Client: The target is a DNA-binding MarR family transcriptional regulator: MSDFDHTQIDDLIHSRIRLAVIAVLAGVDKAEFTFIRDRVKTTDGNLSTHLRKLEGRRYVAIEKRFDGRKPVTEVSLTDSGREAFERYLAHLESMLGAAQGRGQS

The starting antibody Fv, with heavy (HC) and light (LC) chains each numbered sequentially, is: VH: QVQLVQSGAEVKKPGASVKVSCKAFGYTFTDKDMHWVRQAPGQGLEWVGWINIAEGEINYAQKFQGRVTMTRDTSISTAYMELSRLRSDDTAVYYCAREAKLLDAMDIWGQGTMVTVSS VL: DIQMTQSPSSVSASVGDRVTIACRASESILFFFNWYQQRPGKAPQLLIYAAKILQSGVPSRFSGSGSGTDFTLTINSLQPEDFATYYCQQDLFLPLTFGGGTKLEIK

Modelled complex:
Amino acid sequence: MSDFDHTQIDDLIHSRIRLAVIAVLAGVDKAEFTFIRDRVKTTDGNLSTHLRKLEGRRYVAIEKRFDGRKPVTEVSLTDSGREAFERYLAHLESMLGAAQGRGQS
Amino acid sequence: QVQLVQSGAEVKKPGASVKVSCKAFGYTFTDKDMHWVRQAPGQGLEWVGWINIAEGEINYAQKFQGRVTMTRDTSISTAYMELSRLRSDDTAVYYCAREAKLLDAMDIWGQGTMVTVSS
Amino acid sequence: DIQMTQSPSSVSASVGDRVTIACRASESILFFFNWYQQRPGKAPQLLIYAAKILQSGVPSRFSGSGSGTDFTLTINSLQPEDFATYYCQQDLFLPLTFGGGTKLEIK
Repeated sequence: MSDFDHTQIDDLIHSRIRLAVIAVLAGVDKAEFTFIRDRVKTTDGNLSTHLRKLEGRRYVAIEKRFDGRKPVTEVSLTDSGREAFERYLAHLESMLGAAQGRGQS
Repeated sequence: QVQLVQSGAEVKKPGASVKVSCKAFGYTFTDKDMHWVRQAPGQGLEWVGWINIAEGEINYAQKFQGRVTMTRDTSISTAYMELSRLRSDDTAVYYCAREAKLLDAMDIWGQGTMVTVSS
Repeated sequence: DIQMTQSPSSVSASVGDRVTIACRASESILFFFNWYQQRPGKAPQLLIYAAKILQSGVPSRFSGSGSGTDFTLTINSLQPEDFATYYCQQDLFLPLTFGGGTKLEIK
């Protein structure tokens, strides 16, 4: 296992907005689109773009339904997404240990 | 080498607007995002907002929503913050601060621009 | 919004002392946590990022620790140039938020 193998960093998660989205989803079973938008402080269009990227790698699942006449979009972190997030955090901790040694020298 | 140079001090009356500039040197401007942070005299740091330099996405602290506008001109490597409808409690030093897009803190700060709002 | 509660608000210490400053986040921010130093009349400077990584040029007498909600800055063997105000900050969720600051004064 290589602590500095750059091919291991998940660039889909390594983004300010996408990291914040995944962190929110990791704490719940599912969340409404508007809740996520408001929590990560972004716009509808920007959030939609980032969710489509995450969905394309199957890290999130997007479900559309109606609550009465109101359309509701719900998002959840998949098992694959949760595993990827855990690997991402472990990889970052490993990289941070190596960077600390480099920053000291 | 790498540095952010801000426009000079401003004195404004309540109700006016101020536009502070922040010119980047020594790095590829579009590679790094920009934050704006203010500090009232004798007080702590307060985040005002953020702009994605490459794409222009913005996020403002709720306190400033509707009064602040953040822009950039990539052709001259300059970020701007404009604050309107100034009031006396907007008196502060305003800093621009660079952030890399991922995992980086605010690693380079401008020298600060004092904005004084007095009647 | 994530509240960052910093303590103490001030501390008096002598050159050579060891000082510890604490910061608590209102919810988990993992290791997306930074320390800044601000000398009087100057802009803040990044001291530590990712909770424990020293910024280039920062002396090894500074160290950071913690993850989740509880974070600590330690300064071993204080030097005259260390008398400044220290701010913690989280960078996981927007809006970014700072602690209230800890002013380190010479005794």

Consultant: The structures and binding effects here are all model predictions, so experiments might show something different.

Client: Does the HC L103S variant gain or lose affinity compared with the starting design?

Consultant: It is predicted to lose affinity. HC Leu103, in CDR-H3, rests against target Leu92, and with the small, polar serine there the antibody has no reliable placement. In this particular design, the loop may depend on that hydrophobic contact. The start remains the best design so far.

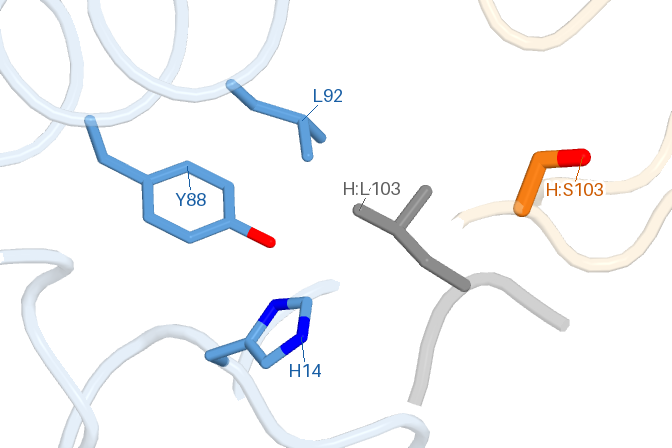
HC L103S is shown near target His14, Tyr88 and Leu92, with the old side chain gray, the new one orange and target residues blue. Each close-up shows one of several predicted models, with close polar atoms joined by dashes; the text counts only contacts that most of the models share.

Client: Does HC D104F favour binding or disfavour it?

Consultant: It strongly favours it in the predictions. HC Asp104 in CDR-H3 has no stable contact with the target. Phenylalanine lies against target His14, Arg16 and Leu19, and its backbone hydrogen-bonds to that arginine. Nearby, the HC Lys101 backbone gains a hydrogen bond to target His14, and HC Leu102 reaches target His6. A large nonpolar side chain probably seats the loop on a surface that aspartate leaves unused. The substitution is carried forward.

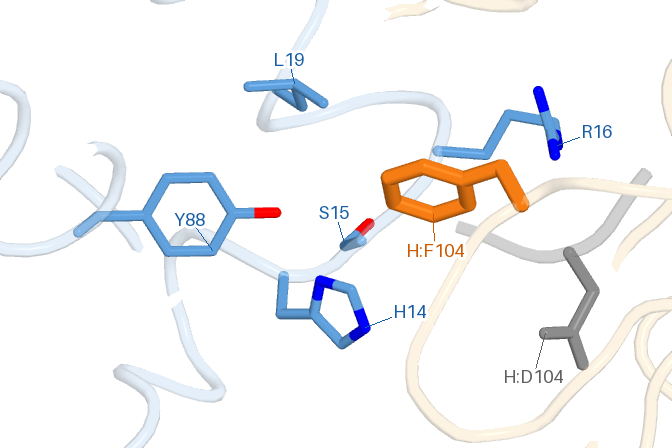
HC D104F is shown with target His14, Ser15, Arg16, Leu19 and Tyr88.

Client: Is binding impaired by LC F93I?

Consultant: Yes, it is predicted to be impaired. LC Phe93 in CDR-L3 covers Ala20, Ala23 and Val24 on a target helix, whereas isoleucine only grazes target Ala20, Val24 and Arg39. A broad ring seems better suited to spanning such small side chains. CDR-H3 gains contacts with target Leu92 and Leu96 while losing target His6, but apparently that does not compensate. Phenylalanine stays.

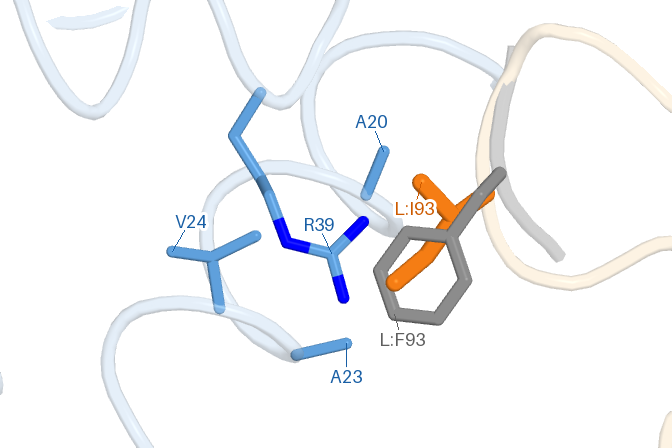
LC F93I is shown with target Ala20, Ala23, Val24 and Arg39.

Client: Could you tell me whether LC F32M makes this a weaker binder?

Consultant: Yes, a weaker binder is expected. LC Phe32 in CDR-L1 sits against target Leu19, Leu89 and Leu92, while methionine merely brushes the first and last of these. HC Trp50 also loses contact with target Arg16, and LC Leu30 with target Leu89. Methionine is hydrophobic but slim and flexible, so this leucine cluster probably prefers the bulk and rigidity of a ring. The substitution is dropped.

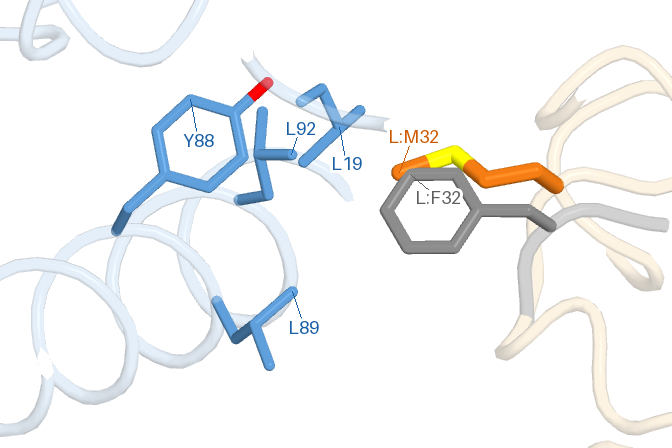
LC F32M is shown with target Leu19, Tyr88, Leu89 and Leu92.

Client: Would LC D91E be preferred over the best design so far?

Consultant: No, neither is predicted to bind better. LC Asp91 in CDR-L3 hydrogen-bonds to target Arg16 through its backbone. The longer glutamate forms a salt bridge with that arginine instead, while HC Glu57 loses a hydrogen bond to target His50. The gain and losses may cancel, so a new charge pair need not improve a design. Aspartate stays.

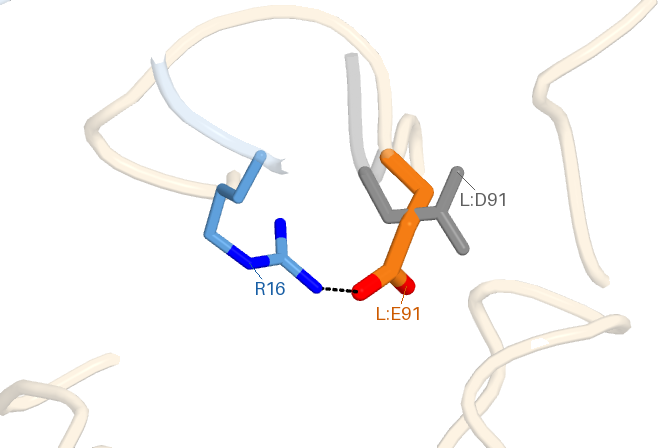
LC D91E is shown with target Arg16.

Client: With HC Phe104 now in place, would you classify HC L103S as affinity-enhancing, affinity-reducing or neutral?

Consultant: Affinity-enhancing, as modelled. In this background HC Leu103 only skims target Leu96, while serine hydrogen-bonds to target Gln104 through both backbone and side chain. Its neighbour HC Leu102 leaves target His6, settles against target Leu92 and Leu96, and gains a backbone hydrogen bond to target His14. LC Phe93 loses contact with target Ala20.

The same substitution fares badly in the first round. A plausible reading is that HC Phe104 now anchors the loop, leaving it free to rearrange around a small residue at 103. Serine is carried forward.

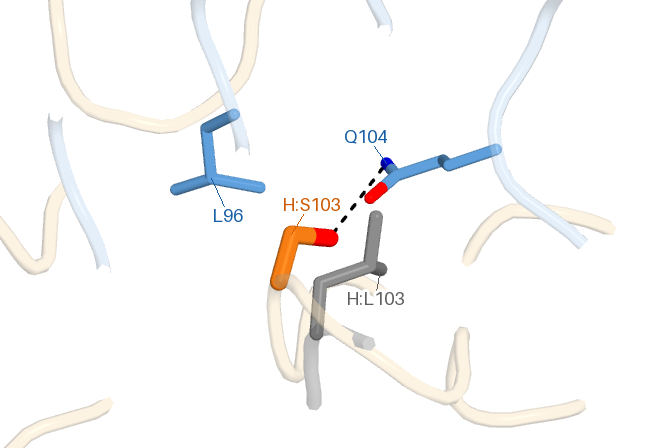
HC L103S is shown with target Leu96 and Gln104.

Client: Does LC L92H gain or lose affinity against that design?

Consultant: It loses a great deal of predicted affinity. LC Leu92 in CDR-L3 nestles against target Leu19 and Ala23, and with histidine no dependable binding arrangement emerges. A polar, rigid ring is probably a poor match for that nonpolar stretch of helix. Leucine stays.

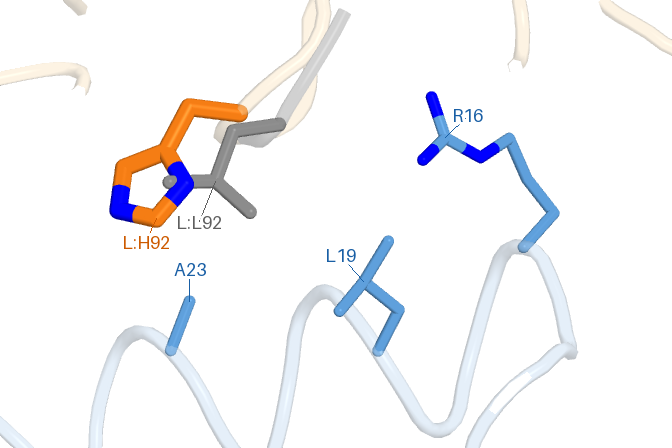
LC L92H is laid onto the earlier design's pose, beside target Arg16, Leu19 and Ala23.

Client: Does LC L94I favour binding or disfavour it?

Consultant: Neither, it seems from the predictions. LC Leu94 in CDR-L3 touches target Arg16 and Val40, and isoleucine keeps the arginine while trading the valine for target Lys41. LC Leu30 picks up target Phe85 and LC Phe93 regains target Ala20. Against that, HC Trp50 loses target Arg16 and Ile17, and HC Glu57 loses its bond to target His50. These similar side chains appear to redistribute contacts without a net benefit, and leucine is retained.

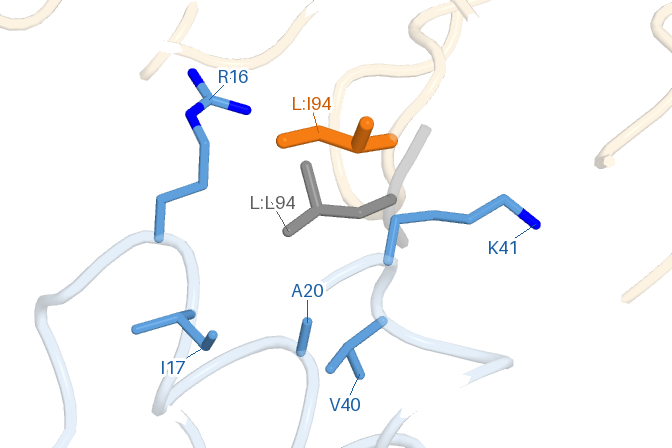
LC L94I is shown with target Arg16, Ile17, Ala20, Val40 and Lys41.

Client: Is binding impaired by LC L92N?

Consultant: Yes, severely, according to the predictions. Where LC Leu92 meets target Leu19 and Ala23, asparagine leaves the complex too uncertain to assign contacts. It is roughly leucine's shape but ends in a polar amide, which is costly to bury without hydrogen-bond partners. That suggests shape alone is not enough here. The substitution is dropped.

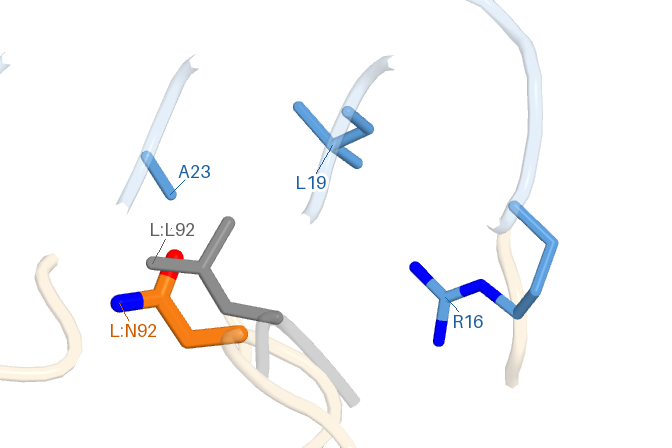
LC L92N is laid onto the earlier design's pose, beside target Arg16, Leu19 and Ala23.

Client: I wonder whether LC L92S makes this a weaker binder.

Consultant: Yes, it is predicted to be far weaker, again with no trustworthy placement. Serine is small enough that crowding is an unlikely cause. Taken with histidine and asparagine, it points to the loss of hydrophobic contact with target Leu19 and Ala23 as the shared problem. LC Leu92 stays.

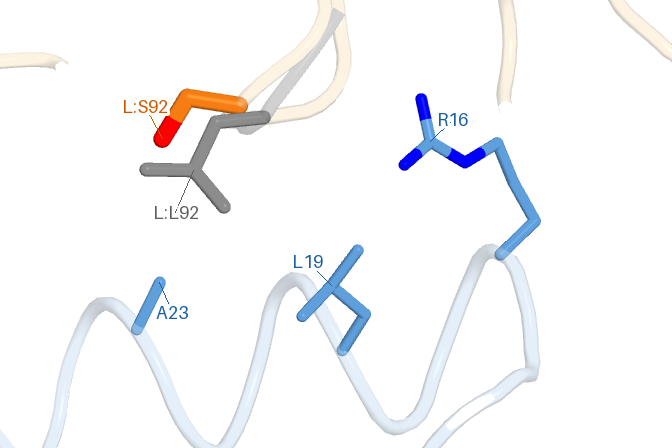
LC L92S is laid onto the earlier design's pose, beside target Arg16, Leu19 and Ala23.

Client: Would HC S103T be preferred for engaging the target?

Consultant: No, the best design so far is expected to bind better. The hydrogen bonds from HC Ser103 to target Gln104 disappear, and threonine makes only glancing contact with target His14 and Leu96. HC Glu57 gains packing against target Asn46, and the HC Phe104 backbone regains a bond to target Arg16, seemingly too little to compensate. Threonine keeps the hydroxyl, but its extra methyl may alter how the loop presents it. Serine stays.

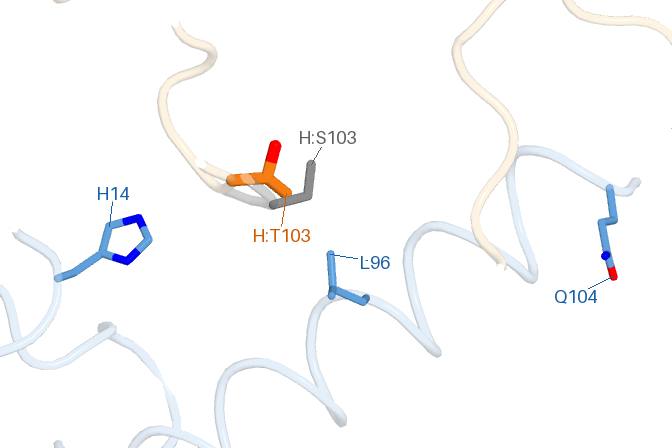
HC S103T is shown with target His14, Leu96 and Gln104.

Client: How would you classify HC F104L together with LC I53Y: enhancing, reducing or neutral?

Consultant: The pair is predicted to be affinity-enhancing. HC Phe104 contacts target His14, Ser15, Arg16 and Leu19, while leucine has a smaller footprint, lying against the histidine and bonding to the arginine through its backbone. In CDR-L2, LC Tyr53 keeps isoleucine's contacts with target Leu96 and Gln100 and extends to target Gly97, where the absence of a side chain may leave room for a ring.

Beside it, LC Lys52 gains a salt bridge with target Glu93, and the LC Leu54 backbone bonds to target Gln100. LC Leu94 also reaches target Ile17. Since the substitutions arrive together, neither can take the credit alone. Both are carried forward.

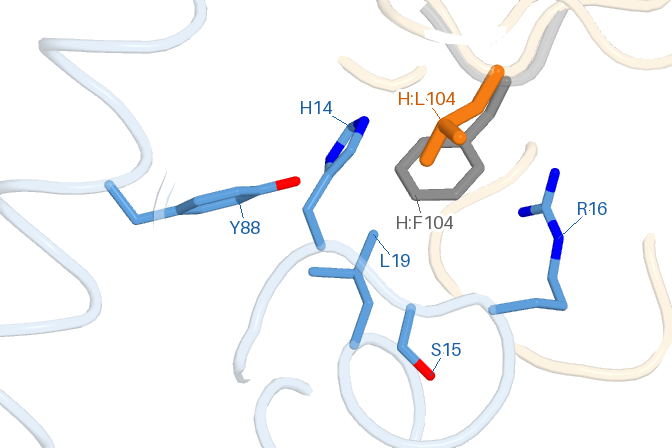
HC F104L is shown with target His14, Ser15, Arg16, Leu19 and Tyr88.

Client: Does HC E57T gain or lose affinity compared with the best design so far?

Consultant: It loses predicted affinity. HC Glu57 in CDR-H2 hydrogen-bonds to target Asn46 and His50, while threonine makes no lasting contact, probably because it is shorter and lacks the carboxylate. HC Trp50 and HC Asn59 also lose touch with target Ile17, and LC Leu54 loses its bond to target Gln100. Glutamate stays.

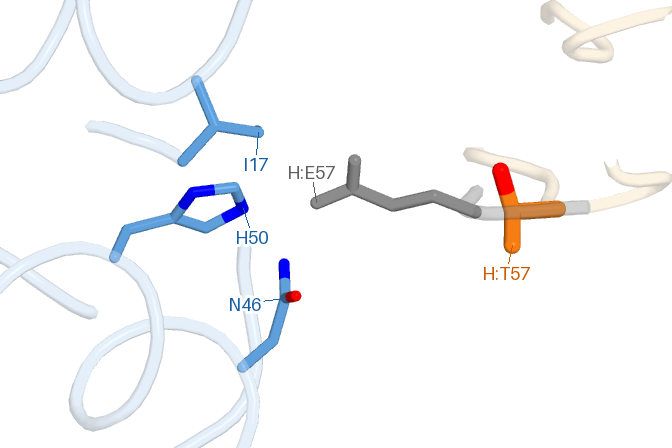
HC E57T is shown with target Ile17, Asn46 and His50.

Client: Does LC Y53H favour binding or disfavour it?

Consultant: Neither, as computed. Like tyrosine, histidine lies against target Leu96 and Gln100. It gives up target Gly97 and hydrogen-bonds to the glutamine, while the LC Leu54 backbone loses its own bond there. Either ring seems to suit this partly polar surface. Tyrosine is retained.

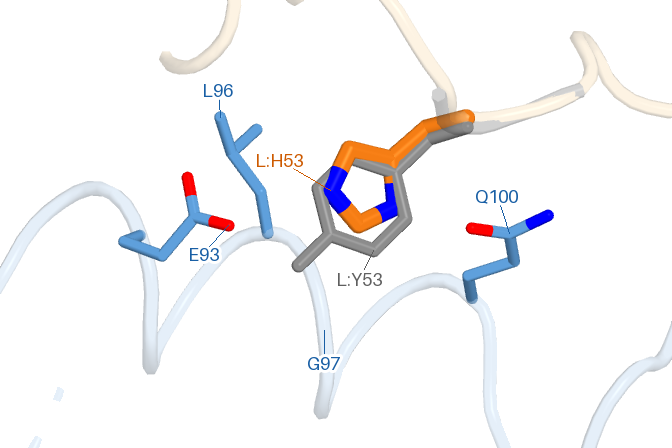
LC Y53H is shown with target Glu93, Leu96, Gly97 and Gln100.

Client: Is binding impaired by LC F31E?

Consultant: Yes, the predicted impairment is large. LC Phe31 in CDR-L1 lies across target Leu89, Leu92 and Glu93, and the glutamate variant finds no convincing position on the target. It would put a negative charge against leucines and next to another glutamate, so lost hydrophobic contact and repulsion could both contribute. Phenylalanine stays.

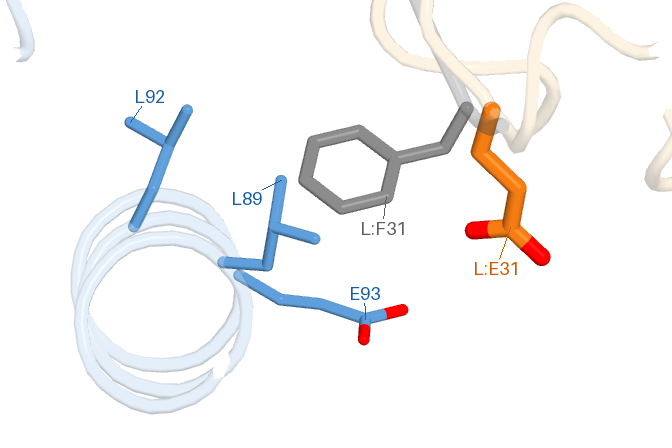
LC F31E is laid onto the earlier design's pose, beside target Leu89, Leu92 and Glu93.

Client: Which design ranks best overall?

Consultant: The one from round twelve, which differs from the start by HC L103S, HC D104L and LC I53Y. It is predicted to bind far better than the start, with a confidently modelled interface. Its sequence is: VH: QVQLVQSGAEVKKPGASVKVSCKAFGYTFTDKDMHWVRQAPGQGLEWVGWINIAEGEINYAQKFQGRVTMTRDTSISTAYMELSRLRSDDTAVYYCAREAKLSLAMDIWGQGTMVTVSS VL: DIQMTQSPSSVSASVGDRVTIACRASESILFFFNWYQQRPGKAPQLLIYAAKYLQSGVPSRFSGSGSGTDFTLTINSLQPEDFATYYCQQDLFLPLTFGGGTKLEIK

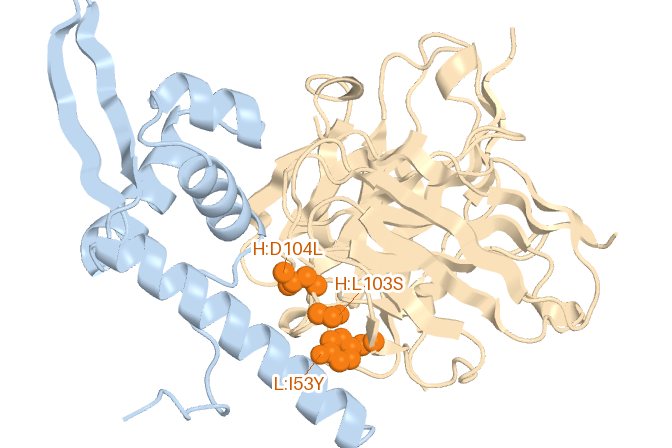
The whole final complex is shown with the target pale blue, the binder pale orange and the side chains that differ from the start as orange spheres.

Client: What does this target want from a binder?

Consultant: The predictions favour hydrophobic cover for the target's helices. That means phenylalanines at LC 31 and 32 against the cluster of target Leu19, Leu89 and Leu92, with LC Leu92 and LC Phe93 around target Ala23. Tyrosine and histidine serve about equally at LC 53, as do leucine and isoleucine at LC 94.

In CDR-H3 they favour a sizeable nonpolar residue at HC 104, beside target His14 and Arg16. With phenylalanine there, serine at HC 103 outranks leucine and threonine. Its benefit may lie partly in letting HC Leu102 reach the target's leucines, since its bonds to target Gln104 are absent from the final interface.

Among polar contacts, they favour glutamate at HC 57 for target Asn46 and His50, and accept either acidic residue at LC 91. Salt bridges from HC Glu99, LC Asp1, LC Glu27 and LC Lys52 to target Arg16, Lys41, Arg39 and Glu93, respectively, are also modelled, though no round tests them directly.

The changes to avoid most are polar residues at LC 92 and a negative charge at LC 31. Replacing the ring at LC 32 or 93 with a slimmer hydrophobic side chain, or shortening HC Glu57 to threonine, carries a smaller but clear predicted cost.